# Minibinder mutations against nicotinamide-nucleotide amidase

The target is nicotinamide-nucleotide amidase from Eubacteriales.

Target sequence: MRNNDLTEAFVKKLIEKNLHVCCAESCTGGLVAAHIINISGASAVINESYITYSNEAKNRILGVNKNDLDTLGAVSDKVCEQMALGCRTKSDSDIGISTTGIAGPDGGTDEKPVGTVYIGISTKNSTKAYECHFEGNRDEVRMQSVLKAIELAYFTIEKI

Starting binder sequence: GAVELSHEQRVRVKEDYFESILAMVRERAAERGLDLTEDEIKQEALAHYVKYGGFAIPRLIREEQERLARQ

Folding the sequences together gives this model.
Amino acid sequence: MRNNDLTEAFVKKLIEKNLHVCCAESCTGGLVAAHIINISGASAVINESYITYSNEAKNRILGVNKNDLDTLGAVSDKVCEQMALGCRTKSDSDIGISTTGIAGPDGGTDEKPVGTVYIGISTKNSTKAYECHFEGNRDEVRMQSVLKAIELAYFTIEKI
Amino acid sequence: GAVELSHEQRVRVKEDYFESILAMVRERAAERGLDLTEDEIKQEALAHYVKYGGFAIPRLIREEQERLARQ
Repeated sequence: MRNNDLTEAFVKKLIEKNLHVCCAESCTGGLVAAHIINISGASAVINESYITYSNEAKNRILGVNKNDLDTLGAVSDKVCEQMALGCRTKSDSDIGISTTGIAGPDGGTDEKPVGTVYIGISTKNSTKAYECHFEGNRDEVRMQSVLKAIELAYFTIEKI
Repeated sequence: GAVELSHEQRVRVKEDYFESILAMVRERAAERGLDLTEDEIKQEALAHYVKYGGFAIPRLIREEQERLARQ
């Protein structure tokens, strides 16, 4: 575990509060869920997660609006929110976590350069996406996304 | 000497920082006469944490390490 990693604290808090989490992952490719599952006791708090790497999968599996995908693109606050809400409701979980972004080395634009990642958090009370900007190569951007997603989820449930 | 915070100490720094943001958001809302819900307060605090935490957390960790090293 990295010294800035909140994953164990997050899983312990989920167990304590009797909460379930589900992830909807694009650029992280399942790493958020894998990080969570690596913690002893995780079977009590996570039943399933979704790797929706294509826009078609986002629409079909998670109910992400096709027009939003076509106009705003997958790397956007609206799509990220719909991914988090979609996985939370589909899995009947208390918390949905989503990741969608540009890990590189290709795919960036002036408006959304490589390293732009949206992280979504959905609970019964709210759904919100957070725009993040990470530096580094593809692996570093993906891992920073994982750790930040768990961190944001941790603070979300810590104050429910 | 060089002092490194433990994992638990680093988590505490992050928690204390987030609590300080929550307090700041509540205070600003009260000053402006805004009646924010707990979810709205949390959302604003999380947005602030994302925007500024990358700068604030390393500084706060370093400051705590320096305080311990002066003993």

All structures and binding outcomes here are computer predictions rather than measurements.

## The two binder helices

The first mutant changes Lys14 to Tyr in the binder's first helix, and is predicted to be strongly advantageous. The lysine forms a salt bridge with target Glu151 and a hydrogen bond to the backbone of target Asn4. Tyrosine instead lies against the target's Leu6, Glu151 and Phe155, suggesting that this partly hydrophobic patch suits a ring better than a charge. This mutant becomes the incumbent, the best design so far and the basis for further mutations.

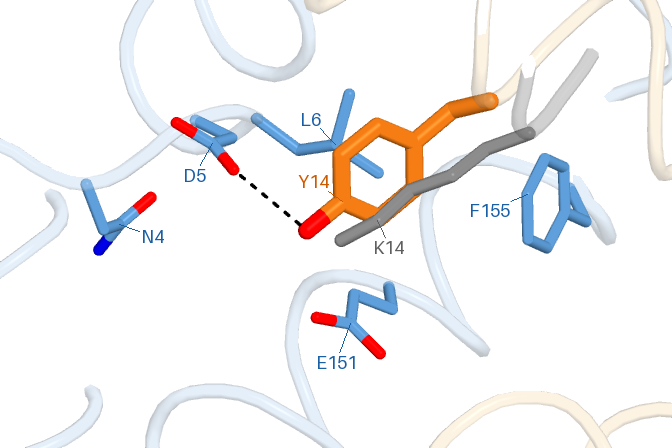
Binder Lys14 to Tyr, with the old side chain gray, the new one orange, and target Leu6, Glu151 and Phe155 blue. Dashes in these pictures mark polar contacts in a single prediction; only those that persist from model to model count as bonds in the text.

Gly53 to Tyr, in the binder's second helix, is predicted to be severely damaging. The glycine only grazes target Lys148, and the mutant cannot be placed reliably on the target. There may be no room for a ring, but no contacts are available to confirm this.

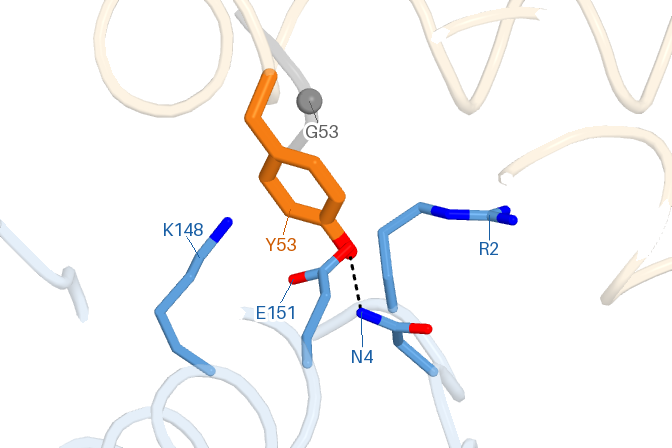
Binder Gly53 to Tyr, near target Lys148 and Glu151.

Changing Glu19 to Phe in the first helix is predicted to be tolerated, with no clear gain, so the incumbent stays. The glutamate has no steady partner in the incumbent, whereas phenylalanine reaches target Ile160. Elsewhere, one hydrogen bond forms and another disappears, and these changes may offset each other.

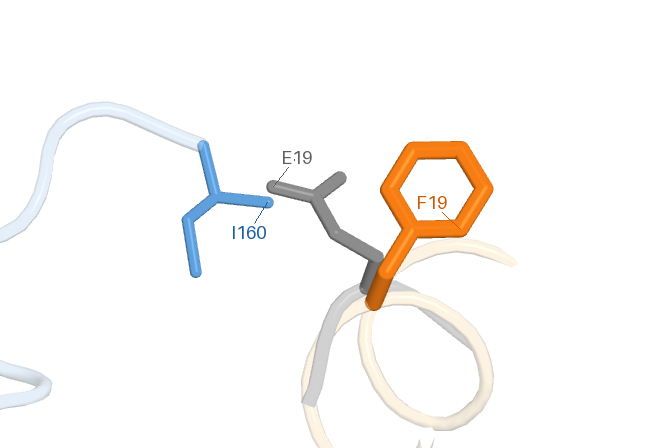
Binder Glu19 to Phe, beside target Ile160.

## Around target Lys148 and Glu151

The next mutant combines Asp16 to Lys in the first helix with Gly54 to Asp in the second, and is predicted to be advantageous. Binder position 16 makes no lasting target contact with either side chain. Position 54 goes from brushing target Lys148 to forming a salt bridge with it. That is a plausible explanation, although this mutant cannot separate the two effects. Both mutations enter the incumbent.

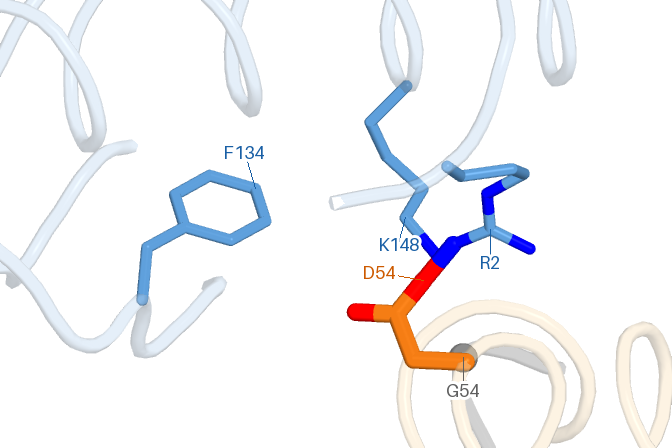
Binder Gly54 to Asp, with target Arg2, Phe134 and Lys148.

On its own, binder Asp54 to Asn is predicted to be damaging. Asparagine is similar in size but neutral, and the salt bridge to target Lys148 becomes a hydrogen bond. This close comparison suggests that the negative charge itself matters, and Asp54 stays.

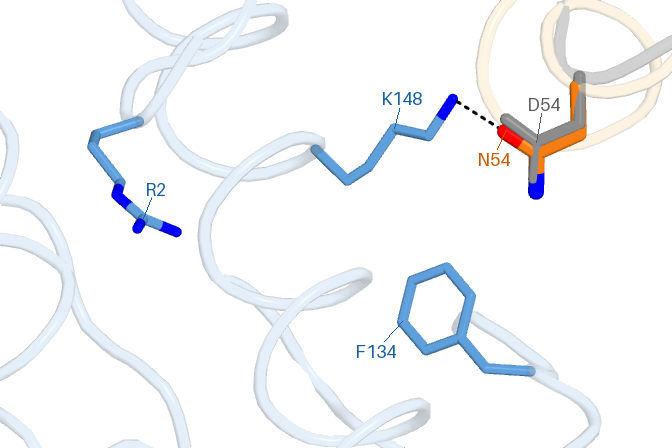
Binder Asp54 to Asn, with target Arg2, Phe134 and Lys148.

Returning binder Tyr14 to Lys is predicted to be damaging. In the incumbent, tyrosine hydrogen-bonds to target Asp5 and rests against it and the target's Leu6 and Phe155. Lysine keeps contact with Leu6 and regains its bonds to target Asn4 and Glu151, but loses Asp5 and Phe155. The restored salt bridge apparently cannot make up for the missing ring.

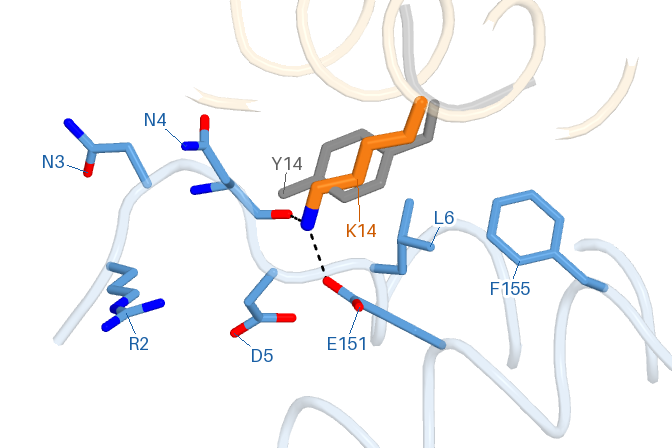
Binder Tyr14 to Lys, among target Asn4, Asp5, Leu6, Glu151 and Phe155.

For Tyr49 to Asn, in the second helix, the predicted effect is severely damaging. Tyrosine lies across the target's Lys148, Glu151 and Phe155 while hydrogen-bonding to Glu151. The smaller asparagine hydrogen-bonds to both Lys148 and Glu151 but gives up the packing, and contacts along the first helix also shift. Extra hydrogen bonds seem a poor exchange for buried aromatic surface.

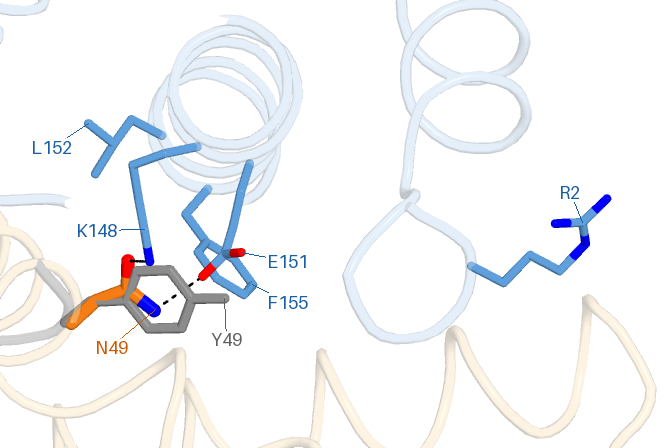
Binder Tyr49 to Asn, facing target Lys148, Glu151 and Phe155.

## The face of the first helix

Binder Tyr14 to Arg is predicted to be strongly damaging. Arginine touches the target's Asn4 and Leu6 and pairs with its Glu151, but leaves its Asp5 and Phe155. As with lysine, binder Arg10 also loses its salt bridge to target Asp5. Both positive side chains fall short of tyrosine, which supports a preference for the ring.

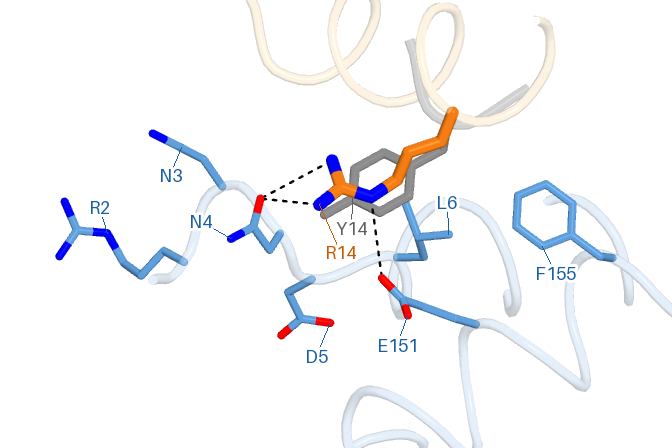
Binder Tyr14 to Arg, among target Asn4, Leu6, Glu151 and Phe155.

One turn earlier in the helix, Val11 to Tyr is predicted to be damaging. Both side chains meet target Leu6 and Ala9, so the added bulk finds no new partner, while binder Tyr14 stops packing against target Asp5. A large ring here may disturb its neighbor.

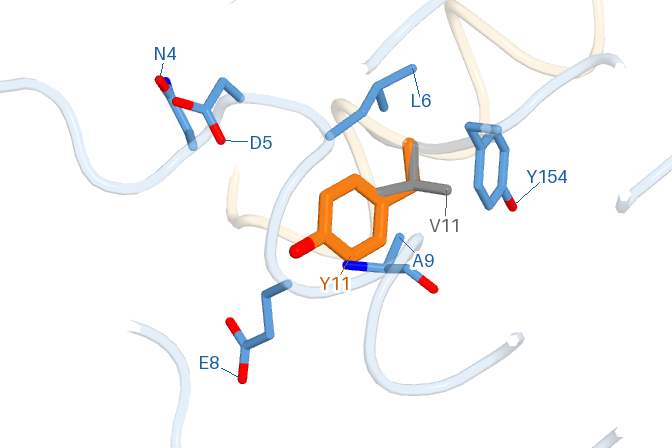
Binder Val11 to Tyr, beside target Asp5, Leu6 and Ala9.

Replacing binder Phe18 with Leu is predicted to be tolerated, leaving the design about level with the incumbent. Leucine preserves the contact with target Phe155 and adds one with target Ile160. Hydrophobic surface appears sufficient here without an aromatic ring, but with no clear advantage, Phe18 is retained.

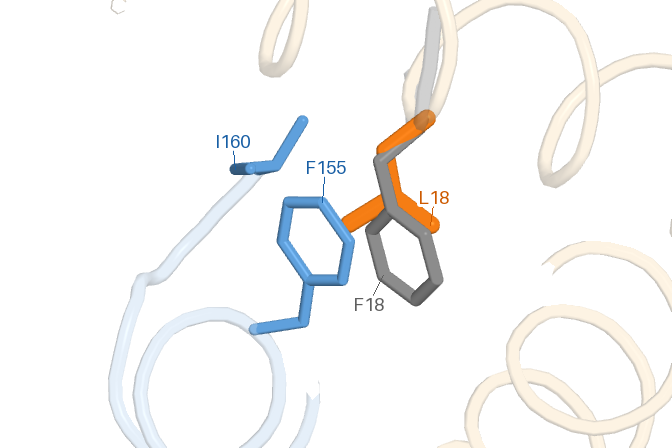
Binder Phe18 to Leu, beside target Phe155 and Ile160.

## The face of the second helix

Binder Val50 to Phe is predicted to be severely damaging. Either residue contacts the target's Tyr130, Cys132 and Leu152. With phenylalanine, however, binder Leu46 trades target Tyr130 and Leu152 for Thr156, and binder Tyr49 loses target Lys148. The likely reason is that the larger side chain overfills a snug site and displaces the surrounding packing.

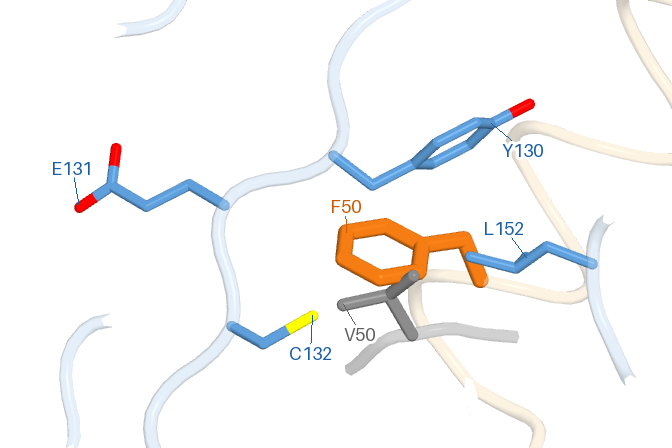
Binder Val50 to Phe, against target Tyr130, Cys132 and Leu152.

A strongly damaging effect is predicted for binder Asp54 to Trp. The salt bridge to target Lys148 gives way to a glancing contact, and binder Leu46 and Tyr49 both lose some packing. Tryptophan removes the charge, as asparagine does, and its bulk probably adds to the cost.

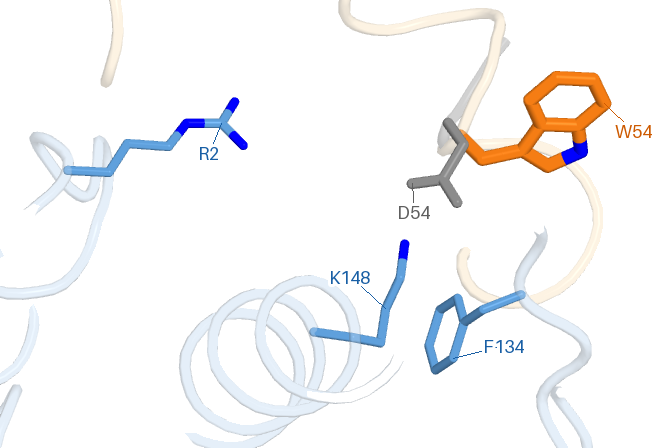
Binder Asp54 to Trp, with target Arg2, Phe134 and Lys148.

## The rim and the surface beyond it

In the first helix, Arg10 to Asn is predicted to be tolerated, with essentially no change. Arginine's salt bridge and packing with target Asp5 are replaced by contact with target Asn3, while binder Tyr14 picks up target Asn4. This loop of the target seems to offer alternative partners. The incumbent keeps Arg10.

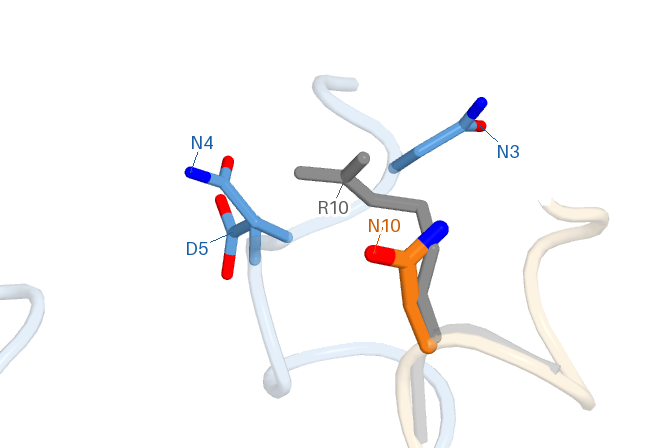
Binder Arg10 to Asn, near target Asn3, Asn4 and Asp5.

Lys42 to Leu, in the second helix, is predicted to be advantageous. Lysine hydrogen-bonds to the backbone of target Thr156, whereas leucine settles against target Thr156 and Lys159. Binder Glu19 also gains a salt bridge to that lysine, and binder Ala47 meets target Tyr130. Leucine may help both by covering nonpolar parts of these target side chains at position 42 and by removing a positive charge near target Lys159. This mutant becomes the incumbent.

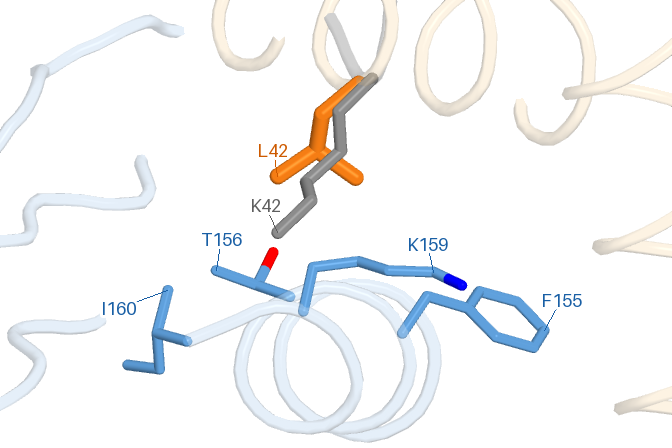
Binder Lys42 to Leu, beside target Thr156 and Lys159.

Together, the binder mutations Arg10 to Pro and Asp54 to Asn are predicted to be damaging. Proline, which tends to disrupt helices, loses arginine's hold on target Asp5, and binder His7 and Tyr14 lose that partner too. Asp54, which now bridges to both target Arg2 and Lys148, gives way to an asparagine that only hydrogen-bonds to Lys148. Asn54 is already unfavorable in an earlier mutant, so proline's share is uncertain.

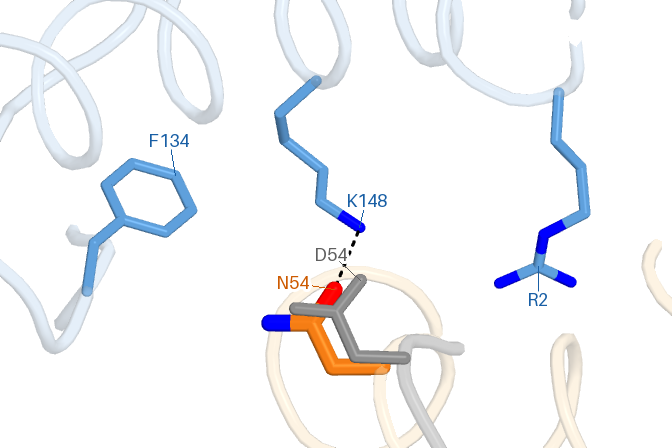
Binder Asp54 to Asn, near target Arg2, Phe134 and Lys148.

Pairing Arg32 to Asp in the first helix with Glu64 to Arg in the second is predicted to be severely damaging. Neither original residue has a steady target contact, and the mutant yields no trustworthy arrangement of the complex, so contacts do not explain the result. The charge reversals might disturb the binder's own fold.

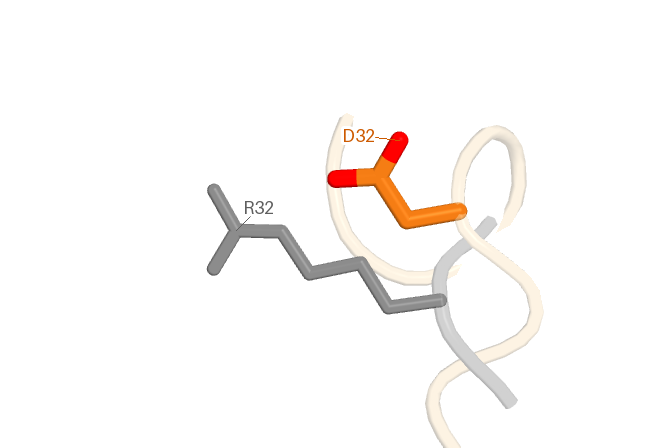
Binder Arg32 to Asp, with no target residue close enough to be drawn.

## Along the target strand

Asp39 to Val, in the second helix, is predicted to be tolerated but neutral, and is not carried forward. Both side chains only skim target Asn125 and Ser126, so this position probably contributes little to the interface.

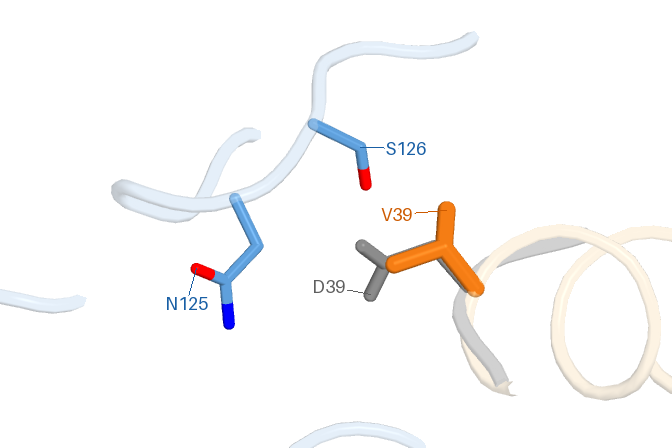
Binder Asp39 to Val, near target Asn125 and Ser126.

Binder Ala47 to Phe is likewise predicted to be tolerated without clear benefit. Alanine already touches target Tyr130, and phenylalanine extends the contact to target Lys128. There appears to be room for a ring, perhaps because it remains partly exposed, and the incumbent keeps Ala47.

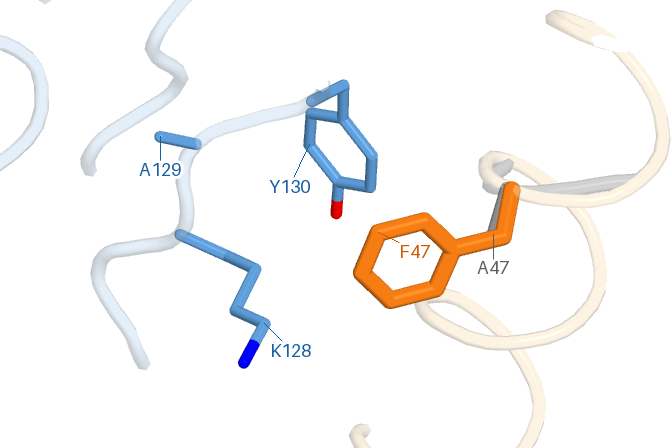
Binder Ala47 to Phe, beside target Lys128 and Tyr130.

## The interface as a whole

The best design overall carries Lys14 to Tyr, Asp16 to Lys, Lys42 to Leu and Gly54 to Asp. This combination is predicted to be strongly advantageous over the starting binder, and its interface is modelled with confidence.

Final binder sequence: GAVELSHEQRVRVYEKYFESILAMVRERAAERGLDLTEDEILQEALAHYVKYGDFAIPRLIREEQERLARQ

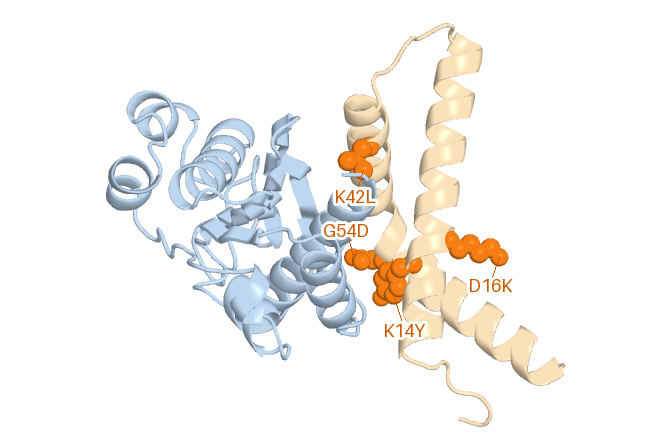
The whole final complex, with the target pale blue, the binder pale orange and side chains that differ from the start as orange spheres.

The predictions favor a binder that covers the target's Leu6, Tyr130, Leu152 and Phe155 with well-fitted hydrophobic groups. Binder positions 14 and 49 prefer tyrosine, which combines broad packing with hydrogen bonding. Positions 11 and 50 prefer compact valine, position 42 prefers leucine to lysine, and position 18 accepts phenylalanine or leucine. Binder Leu46 sits within this packing, though it is never varied. Position 54 favors negatively charged aspartate opposite target Arg2 and Lys148, while positions 10, 19, 39 and 47 each tolerate a quite different side chain.

The predictions disfavor a positive charge at binder position 14, a small polar residue at 49, loss of the charge at 54, and bulky rings at 11, 50, 53 or 54. They also advise caution with proline in the first helix and with paired charge reversals, even away from the interface.